The target is a STAS/SEC14 domain-containing protein, or possibly one domain of it: MIALIEGLPPGTLGFRAHGQVTAEDYENIVVPDVEAAFALNRKLRLLYVTADDFTGFDPGAMWDDAKLSLRHFSGWDRVALVTDVVWLRGTAMAFSFAIPAQFRLFHGADIEEATRWITAP

The starting binder is a nanobody, numbered sequentially along its chain: QVQLQQSGGGLVQAGGSLRLSCAASGRIDDNYVFGWFRQAPGKEREFVGGIELVIDFTTYADSVRGRFTISRDDAKATVYLQMNSLKPEDTAVYYCATVNVATTYTVTEEDWIWGQGTQVTVSS

Modelled complex:
Amino acid sequence: MIALIEGLPPGTLGFRAHGQVTAEDYENIVVPDVEAAFALNRKLRLLYVTADDFTGFDPGAMWDDAKLSLRHFSGWDRVALVTDVVWLRGTAMAFSFAIPAQFRLFHGADIEEATRWITAP
Amino acid sequence: QVQLQQSGGGLVQAGGSLRLSCAASGRIDDNYVFGWFRQAPGKEREFVGGIELVIDFTTYADSVRGRFTISRDDAKATVYLQMNSLKPEDTAVYYCATVNVATTYTVTEEDWIWGQGTQVTVSS
């Protein structure tokens, strides 16, 4: 399940992942919000947070994430991933080199630092 | 402190294959991400591919996708880059690099540990 993170400035999107994230979560929530934001902005910033109950992605969700990221190859300005899940940190770090964006990993305890960085001028 | 030792480069004709090795001399576990990069003369260093070690997720630059494969040998703490169907455009110094994603709190480019580089030359 994906929830939106509210209160972020224009051009910054936030998602919080709970339990298992499905392809339907991406198709119904993440993709539409990202595409709508790119209609209004050349560059986006992304704050992505895993909740304590996060268990993983189904294969369709991982594929949808990759397609969306690469569809907007040069559109990502900053990406902050906030998670204590080691495989996700590693996967995201390895994938981050496929796109020309500033990428940072944060542990859950530093969500406030991540938010400051993603929203800084 | 992890150190990386590279080997396996050299001269090969177009269409040929090489395998590069990146051996870690410190303690390596599933918390490390490995990347392969290359730098051709007069060009900026570019990403080639990467691997994370928990679920073996790999990613590749478009220019090498389908021709290059990353693998690992846990017992030897070594990551490999198998390069097939080599082209003259693949000529570069190849670097491996690694970072610990579990303990490095805010991971940036400066946190990576780099190998010494190995020359790959592809003649036509």

All structures and binding effects described here are computed, not measured.

## Arginine at 54

What does Val54Arg do in the binder's CDR2? Predicted binding is sharply reduced. Valine packs against target Trp87, whereas the variant has no reliable pose. That leaves the cause uncertain, and the starting sequence remains the working design.

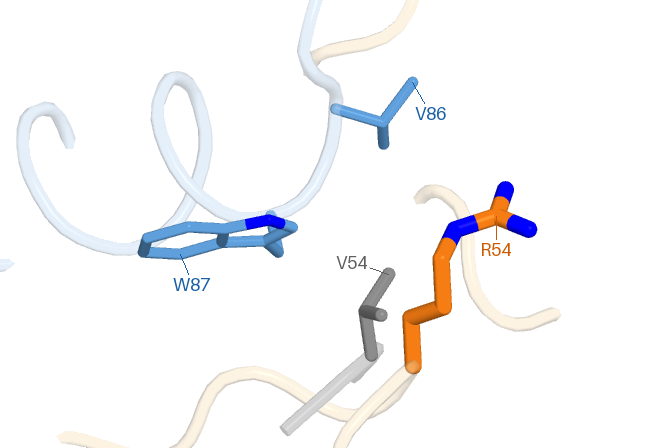
Val54Arg near target Val86 and Trp87, with the old side chain gray, the new one orange and target residues blue. In every panel, a dashed line is a polar contact in that particular model; only those that persist from model to model count as bonds in the text.

## Two aromatics in CDR3

How does Tyr105Gly/Trp112Tyr fare? It outperforms the start in silico and becomes the working design. Binder Tyr105 rests against target His107 and hydrogen-bonds to Asp110, while glycine only grazes the target. Binder Tyr112 keeps tryptophan's contacts with target Met93 and Phe97.

Elsewhere, binder Val33 reaches target Phe97, and a backbone hydrogen bond from binder Thr104 to target Arg89 gives way to one from binder Thr103 to target His107. The loop may settle better, but neither change can be credited alone.

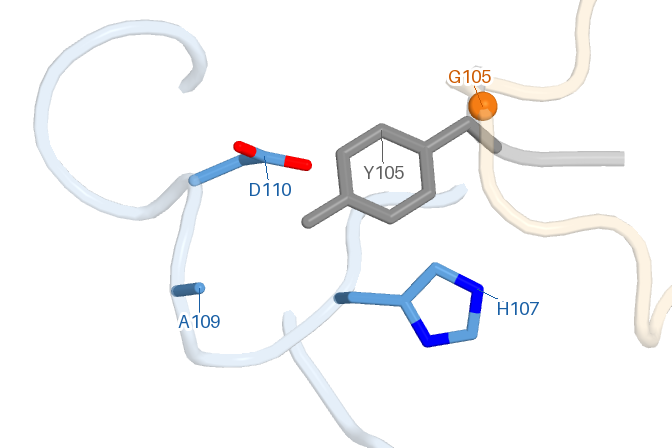
Tyr105Gly beside target His107, Ala109 and Asp110.

## Tyrosine at 107

Does Val107Tyr in CDR3 make a difference? Predicted binding is essentially unchanged, so valine stays. Both residues touch target Met93 and Leu105, but the variant lacks valine's backbone hydrogen bond to that leucine. Gains and losses elsewhere may cancel out.

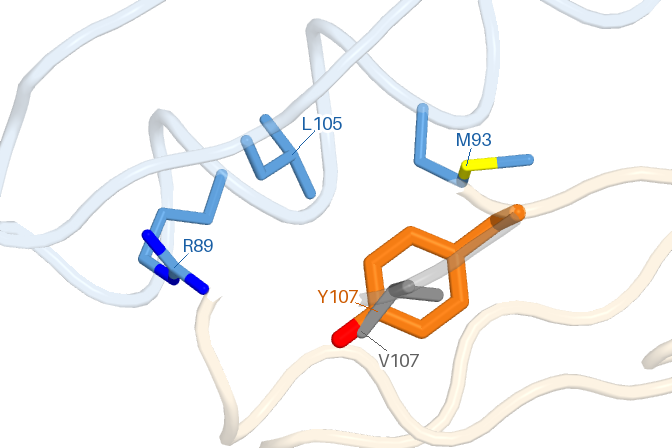
Val107Tyr with target Arg89, Met93 and Leu105, the old binder laid onto the new pose.

## Threonine at 112

What follows from Tyr112Thr? The variant scores level with the working design, and tyrosine is kept. The short threonine loses target Met93 and only brushes Phe97. Binder Val99 now meets that phenylalanine, perhaps compensating.

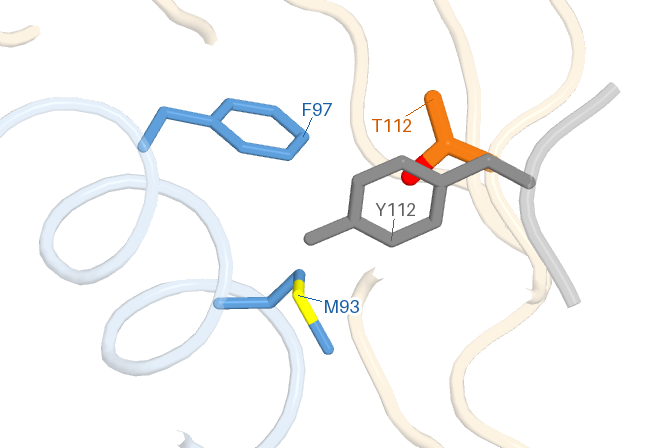
Tyr112Thr beside target Met93 and Phe97.

## Histidine at 57

Can one ring replace another, as in CDR2's Phe57His? This change is predicted to destabilize the complex severely. Phenylalanine lies against target Thr91 and Phe95, and with histidine no dependable pose emerges. A more polar ring probably suits this largely nonpolar surface poorly.

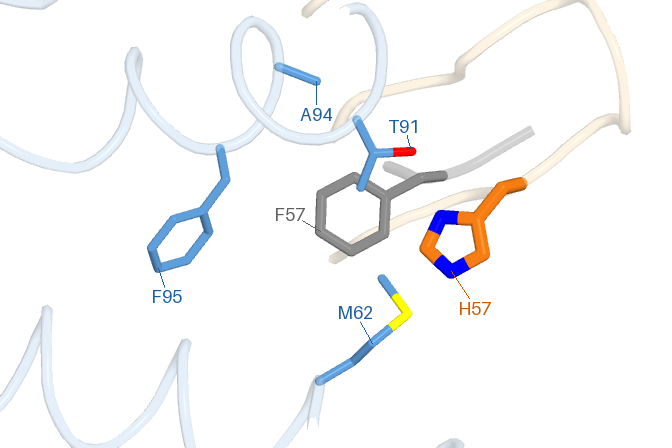
Phe57His with target Met62, Thr91, Ala94 and Phe95.

## Glycine at 57

And Phe57Gly? It also scores far below the working design. Glycine makes no consistent contact with the target. Together, the two variants suggest that this site needs both bulk and hydrophobicity, so Phe57 stays.

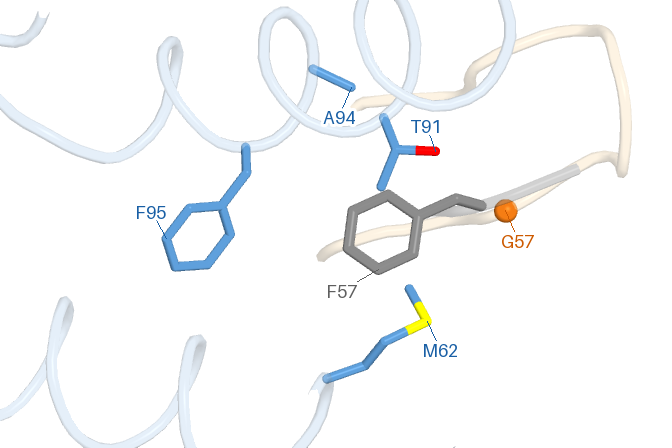
Phe57Gly with target Met62, Thr91, Ala94 and Phe95.

## Positions 34 and 104

What about Phe34His/Thr104Ile, spanning CDR1 and CDR3? Predicted binding is reduced, and the pair is dropped. Before and after, binder residue 34 only skims target Phe97, and binder residue 104 skims target His107. Such faint contacts do not explain the loss or show which change causes it.

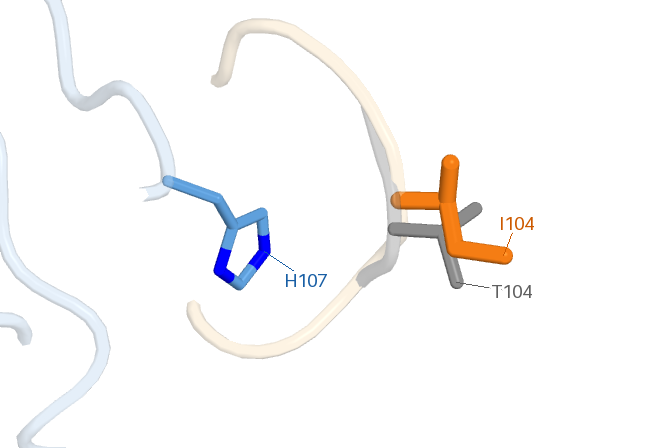
Thr104Ile near target His107.

## Alanine at 35

What does one added methyl group do in CDR1's Gly35Ala? The variant underperforms in silico. Glycine hardly reaches target Phe97, while alanine presses against it. The new contact may crowd a space that the target's ring needs, and glycine is retained.

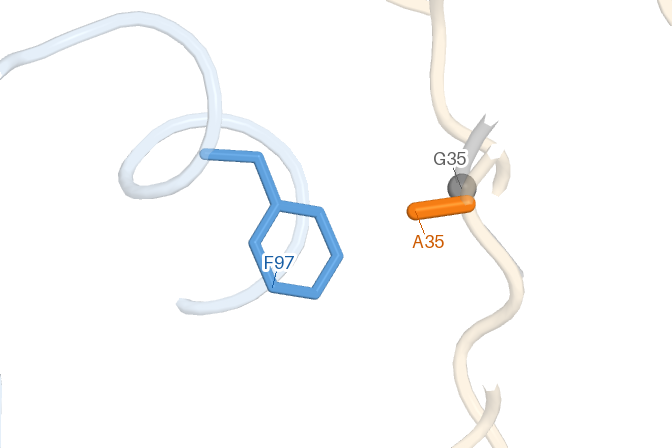
Gly35Ala beside target Phe97.

## Two aspartates in CDR3

How does the complex respond to Thr106Asp/Tyr112Asp? The modelled interface deteriorates badly, with no trustworthy pose. In the working design, binder Thr106 lies on target Arg104 and Phe106, and binder Tyr112 on target Met93 and Phe97. Burying charge against these largely nonpolar surfaces is probably costly, though either change could be responsible.

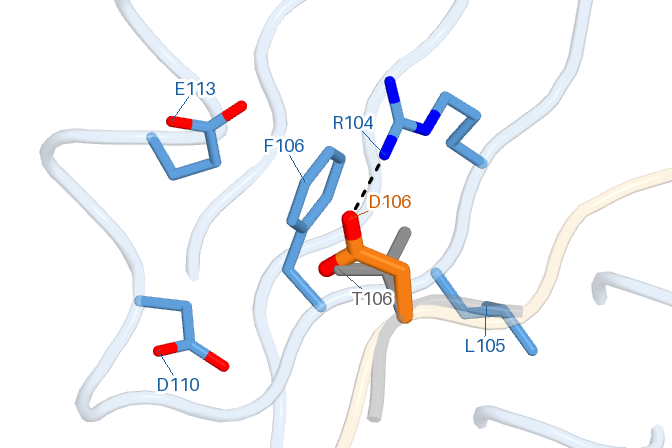
Thr106Asp with target Arg104, Leu105, Phe106, Asp110 and Glu113.

## Arginine at 54 again

What does Val54Arg do now that the binder carries Gly105 and Tyr112? Predicted binding is improved, and the change joins the working design. Valine touches target Trp87, whereas arginine reaches Val86 too, and binder Ile55 gains contact with target Thr91.

Arginine's long, flat-ended side chain can lie well against tryptophan. Yet the same change fared far worse in the starting sequence, so its benefit seems to depend on the altered CDR3, in a way the contacts do not reveal.

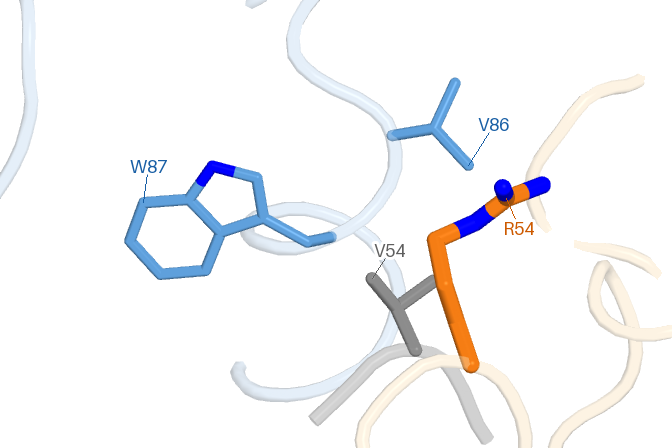
Val54Arg beside target Val86 and Trp87.

## Methionine at 31

How does Asn31Met in CDR1 compare? It scores below the working design. Methionine packs against target Val86, which asparagine scarcely reaches, but binder Ile55 loses target Thr91. A gain at the edge may come at the expense of CDR2's fit.

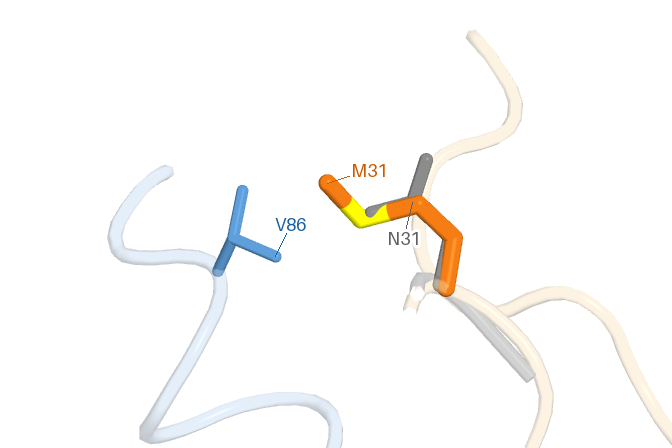
Asn31Met near target Val86.

## Aspartate at 104

Does Thr104Asp matter to the CDR3 loop? It is predicted to stabilize the complex and is carried forward. Threonine grazes target His107 and Asp110, and aspartate grazes only His107. The contacts offer no clear explanation, though an effect on loop shape is possible.

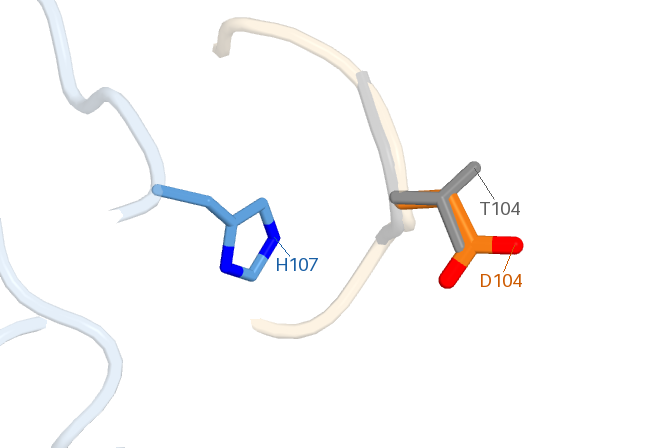
Thr104Asp near target His107.

## Glutamate at 35

What happens with Gly35Glu? The modelled interface deteriorates. The binder adopts a different pose, with glutamate against target Phe95 instead of near Phe97. As with alanine, there may be too little room for a side chain in the original arrangement.

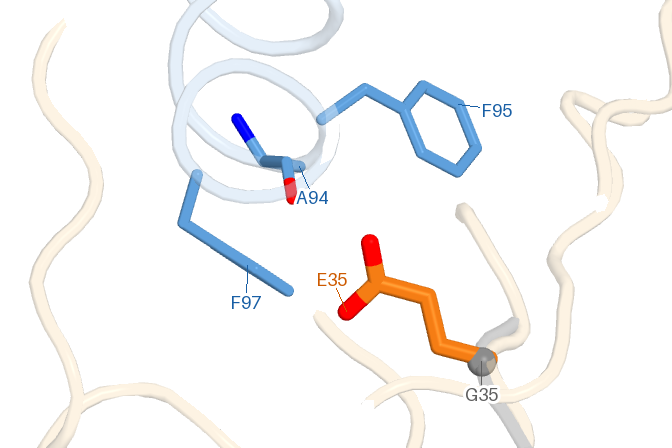
Gly35Glu with target Ala94, Phe95 and Phe97, the old binder laid onto the new pose.

## Glutamate at 31

And the same residue at another CDR1 site, Asn31Glu? Predicted binding is reduced. Asparagine's faint touch on target Val86 disappears, although binder Ala102 now meets that valine. The contacts leave the loss unexplained, but both longer replacements trail Asn31, which stays.

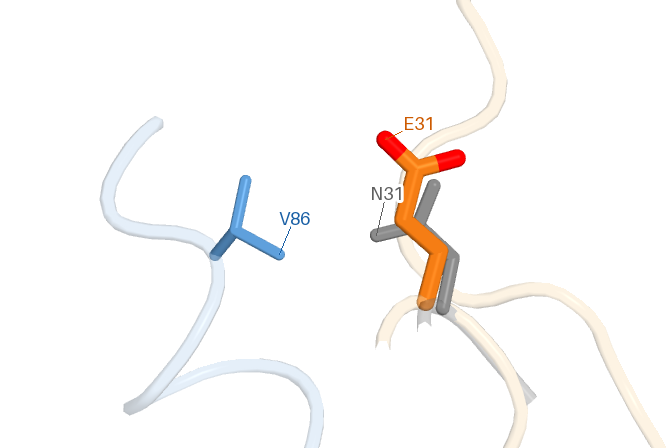
Asn31Glu near target Val86.

## Methionine at 103

What is the effect of Thr103Met in CDR3? Predicted binding holds steady, and threonine is kept. Both residues hydrogen-bond to target His107 through their backbone, which probably makes the side chain less important. Binder Phe57 gains contact with target Phe95, to no evident benefit.

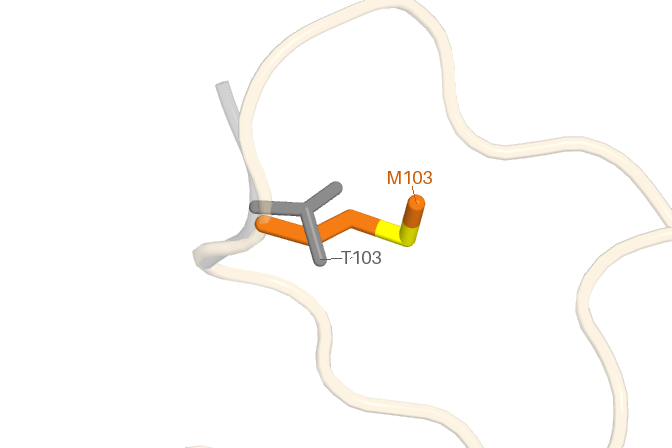
Thr103Met, with no target residue close enough to be drawn.

## Smaller residues in CDR3

Where does Asp104Ala/Thr106Gly lead? The variant underperforms heavily in silico. Binder residue 104 remains marginal to the interface, but Gly106 gives up threonine's packing on target Arg104 and Phe106. That loss is a plausible cause, although the previously favorable aspartate is removed too.

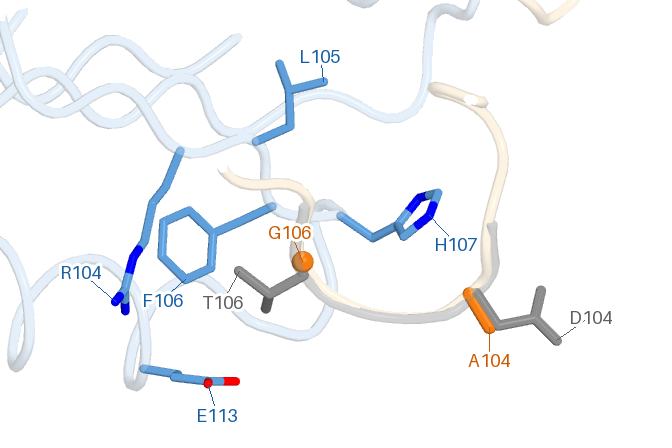
Asp104Ala/Thr106Gly with target Arg104, Leu105, Phe106, His107 and Glu113.

## Arginine at 105

How does Gly105Arg turn out? It scores below the working design. Glycine sits lightly against target Arg89, Leu105 and His107, while arginine brushes only Arg89. The loop may need glycine's flexibility, and the two positive charges may also repel.

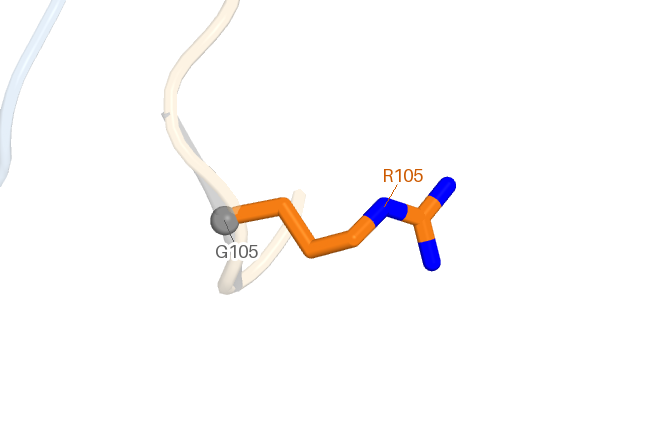
Gly105Arg, with no target residue close enough to be drawn.

## Leucine at 35

What does a hydrophobic side chain bring in Gly35Leu? Predicted binding is greatly reduced. Leucine contacts target Ala94 and Phe97, but the pose shifts. Binder Val33 loses target Phe97, binder Ile55 loses target Thr91, and binder Phe57 trades target Ala94 for Met62. All three replacements for Gly35 fare worse, suggesting that the space it leaves matters.

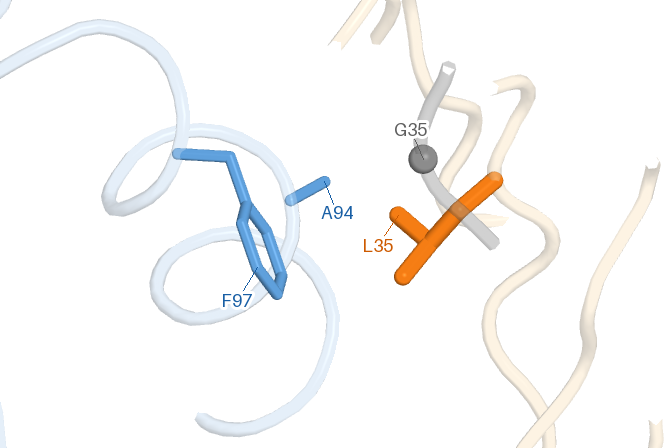
Gly35Leu beside target Ala94 and Phe97.

## The resulting design

The best design carries Val54Arg/Thr104Asp/Tyr105Gly/Trp112Tyr and scores far above the start, with a confidently predicted interface: QVQLQQSGGGLVQAGGSLRLSCAASGRIDDNYVFGWFRQAPGKEREFVGGIELRIDFTTYADSVRGRFTISRDDAKATVYLQMNSLKPEDTAVYYCATVNVATDGTVTEEDYIWGQGTQVTVSS

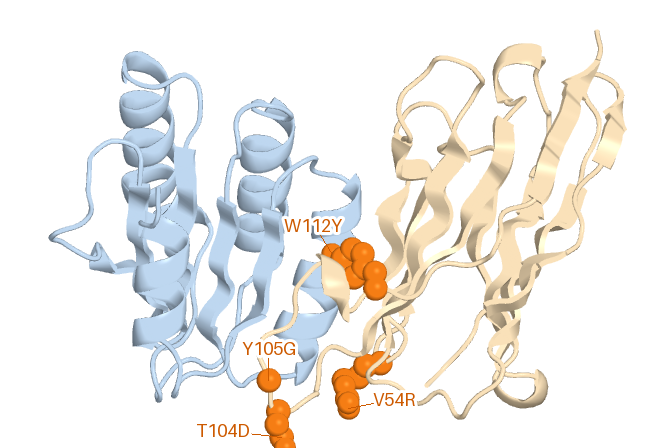
The whole final complex, with the target pale blue, the binder pale orange and side chains that differ from the start as orange spheres.

## What this target wants

The predictions favor mostly nonpolar cover over the target's helical surface from Trp87 to Ala98. Binder Val33, Phe37, Phe47 and Tyr112 surround target Phe97, although threonine is tolerated at binder position 112. Beside target Thr91 and Ala94, binder position 57 does best with a large hydrophobic ring. Binder Arg54 suits target Trp87, but is favored only with the altered CDR3.

CDR3 also holds the target through backbone hydrogen bonds, from binder Val101, Thr103 and Val107 to target Arg89, Leu105 being Val107's partner and His107 being Thr103's. Binder positions 103 and 107 each tolerate the larger residue tried. Binder Thr106 packs on target Arg104 and Phe106 and appears worth keeping, though it is only ever changed in a pair. Around it, the models favor binder Asp104 and Gly105.

The predictions argue against adding a side chain at binder position 35, lengthening Asn31, making Phe57 small or polar, and placing aspartates at binder positions 106 and 112 together. An extra contact alone is a poor guide to predicted binding, especially when it displaces the contacts around it.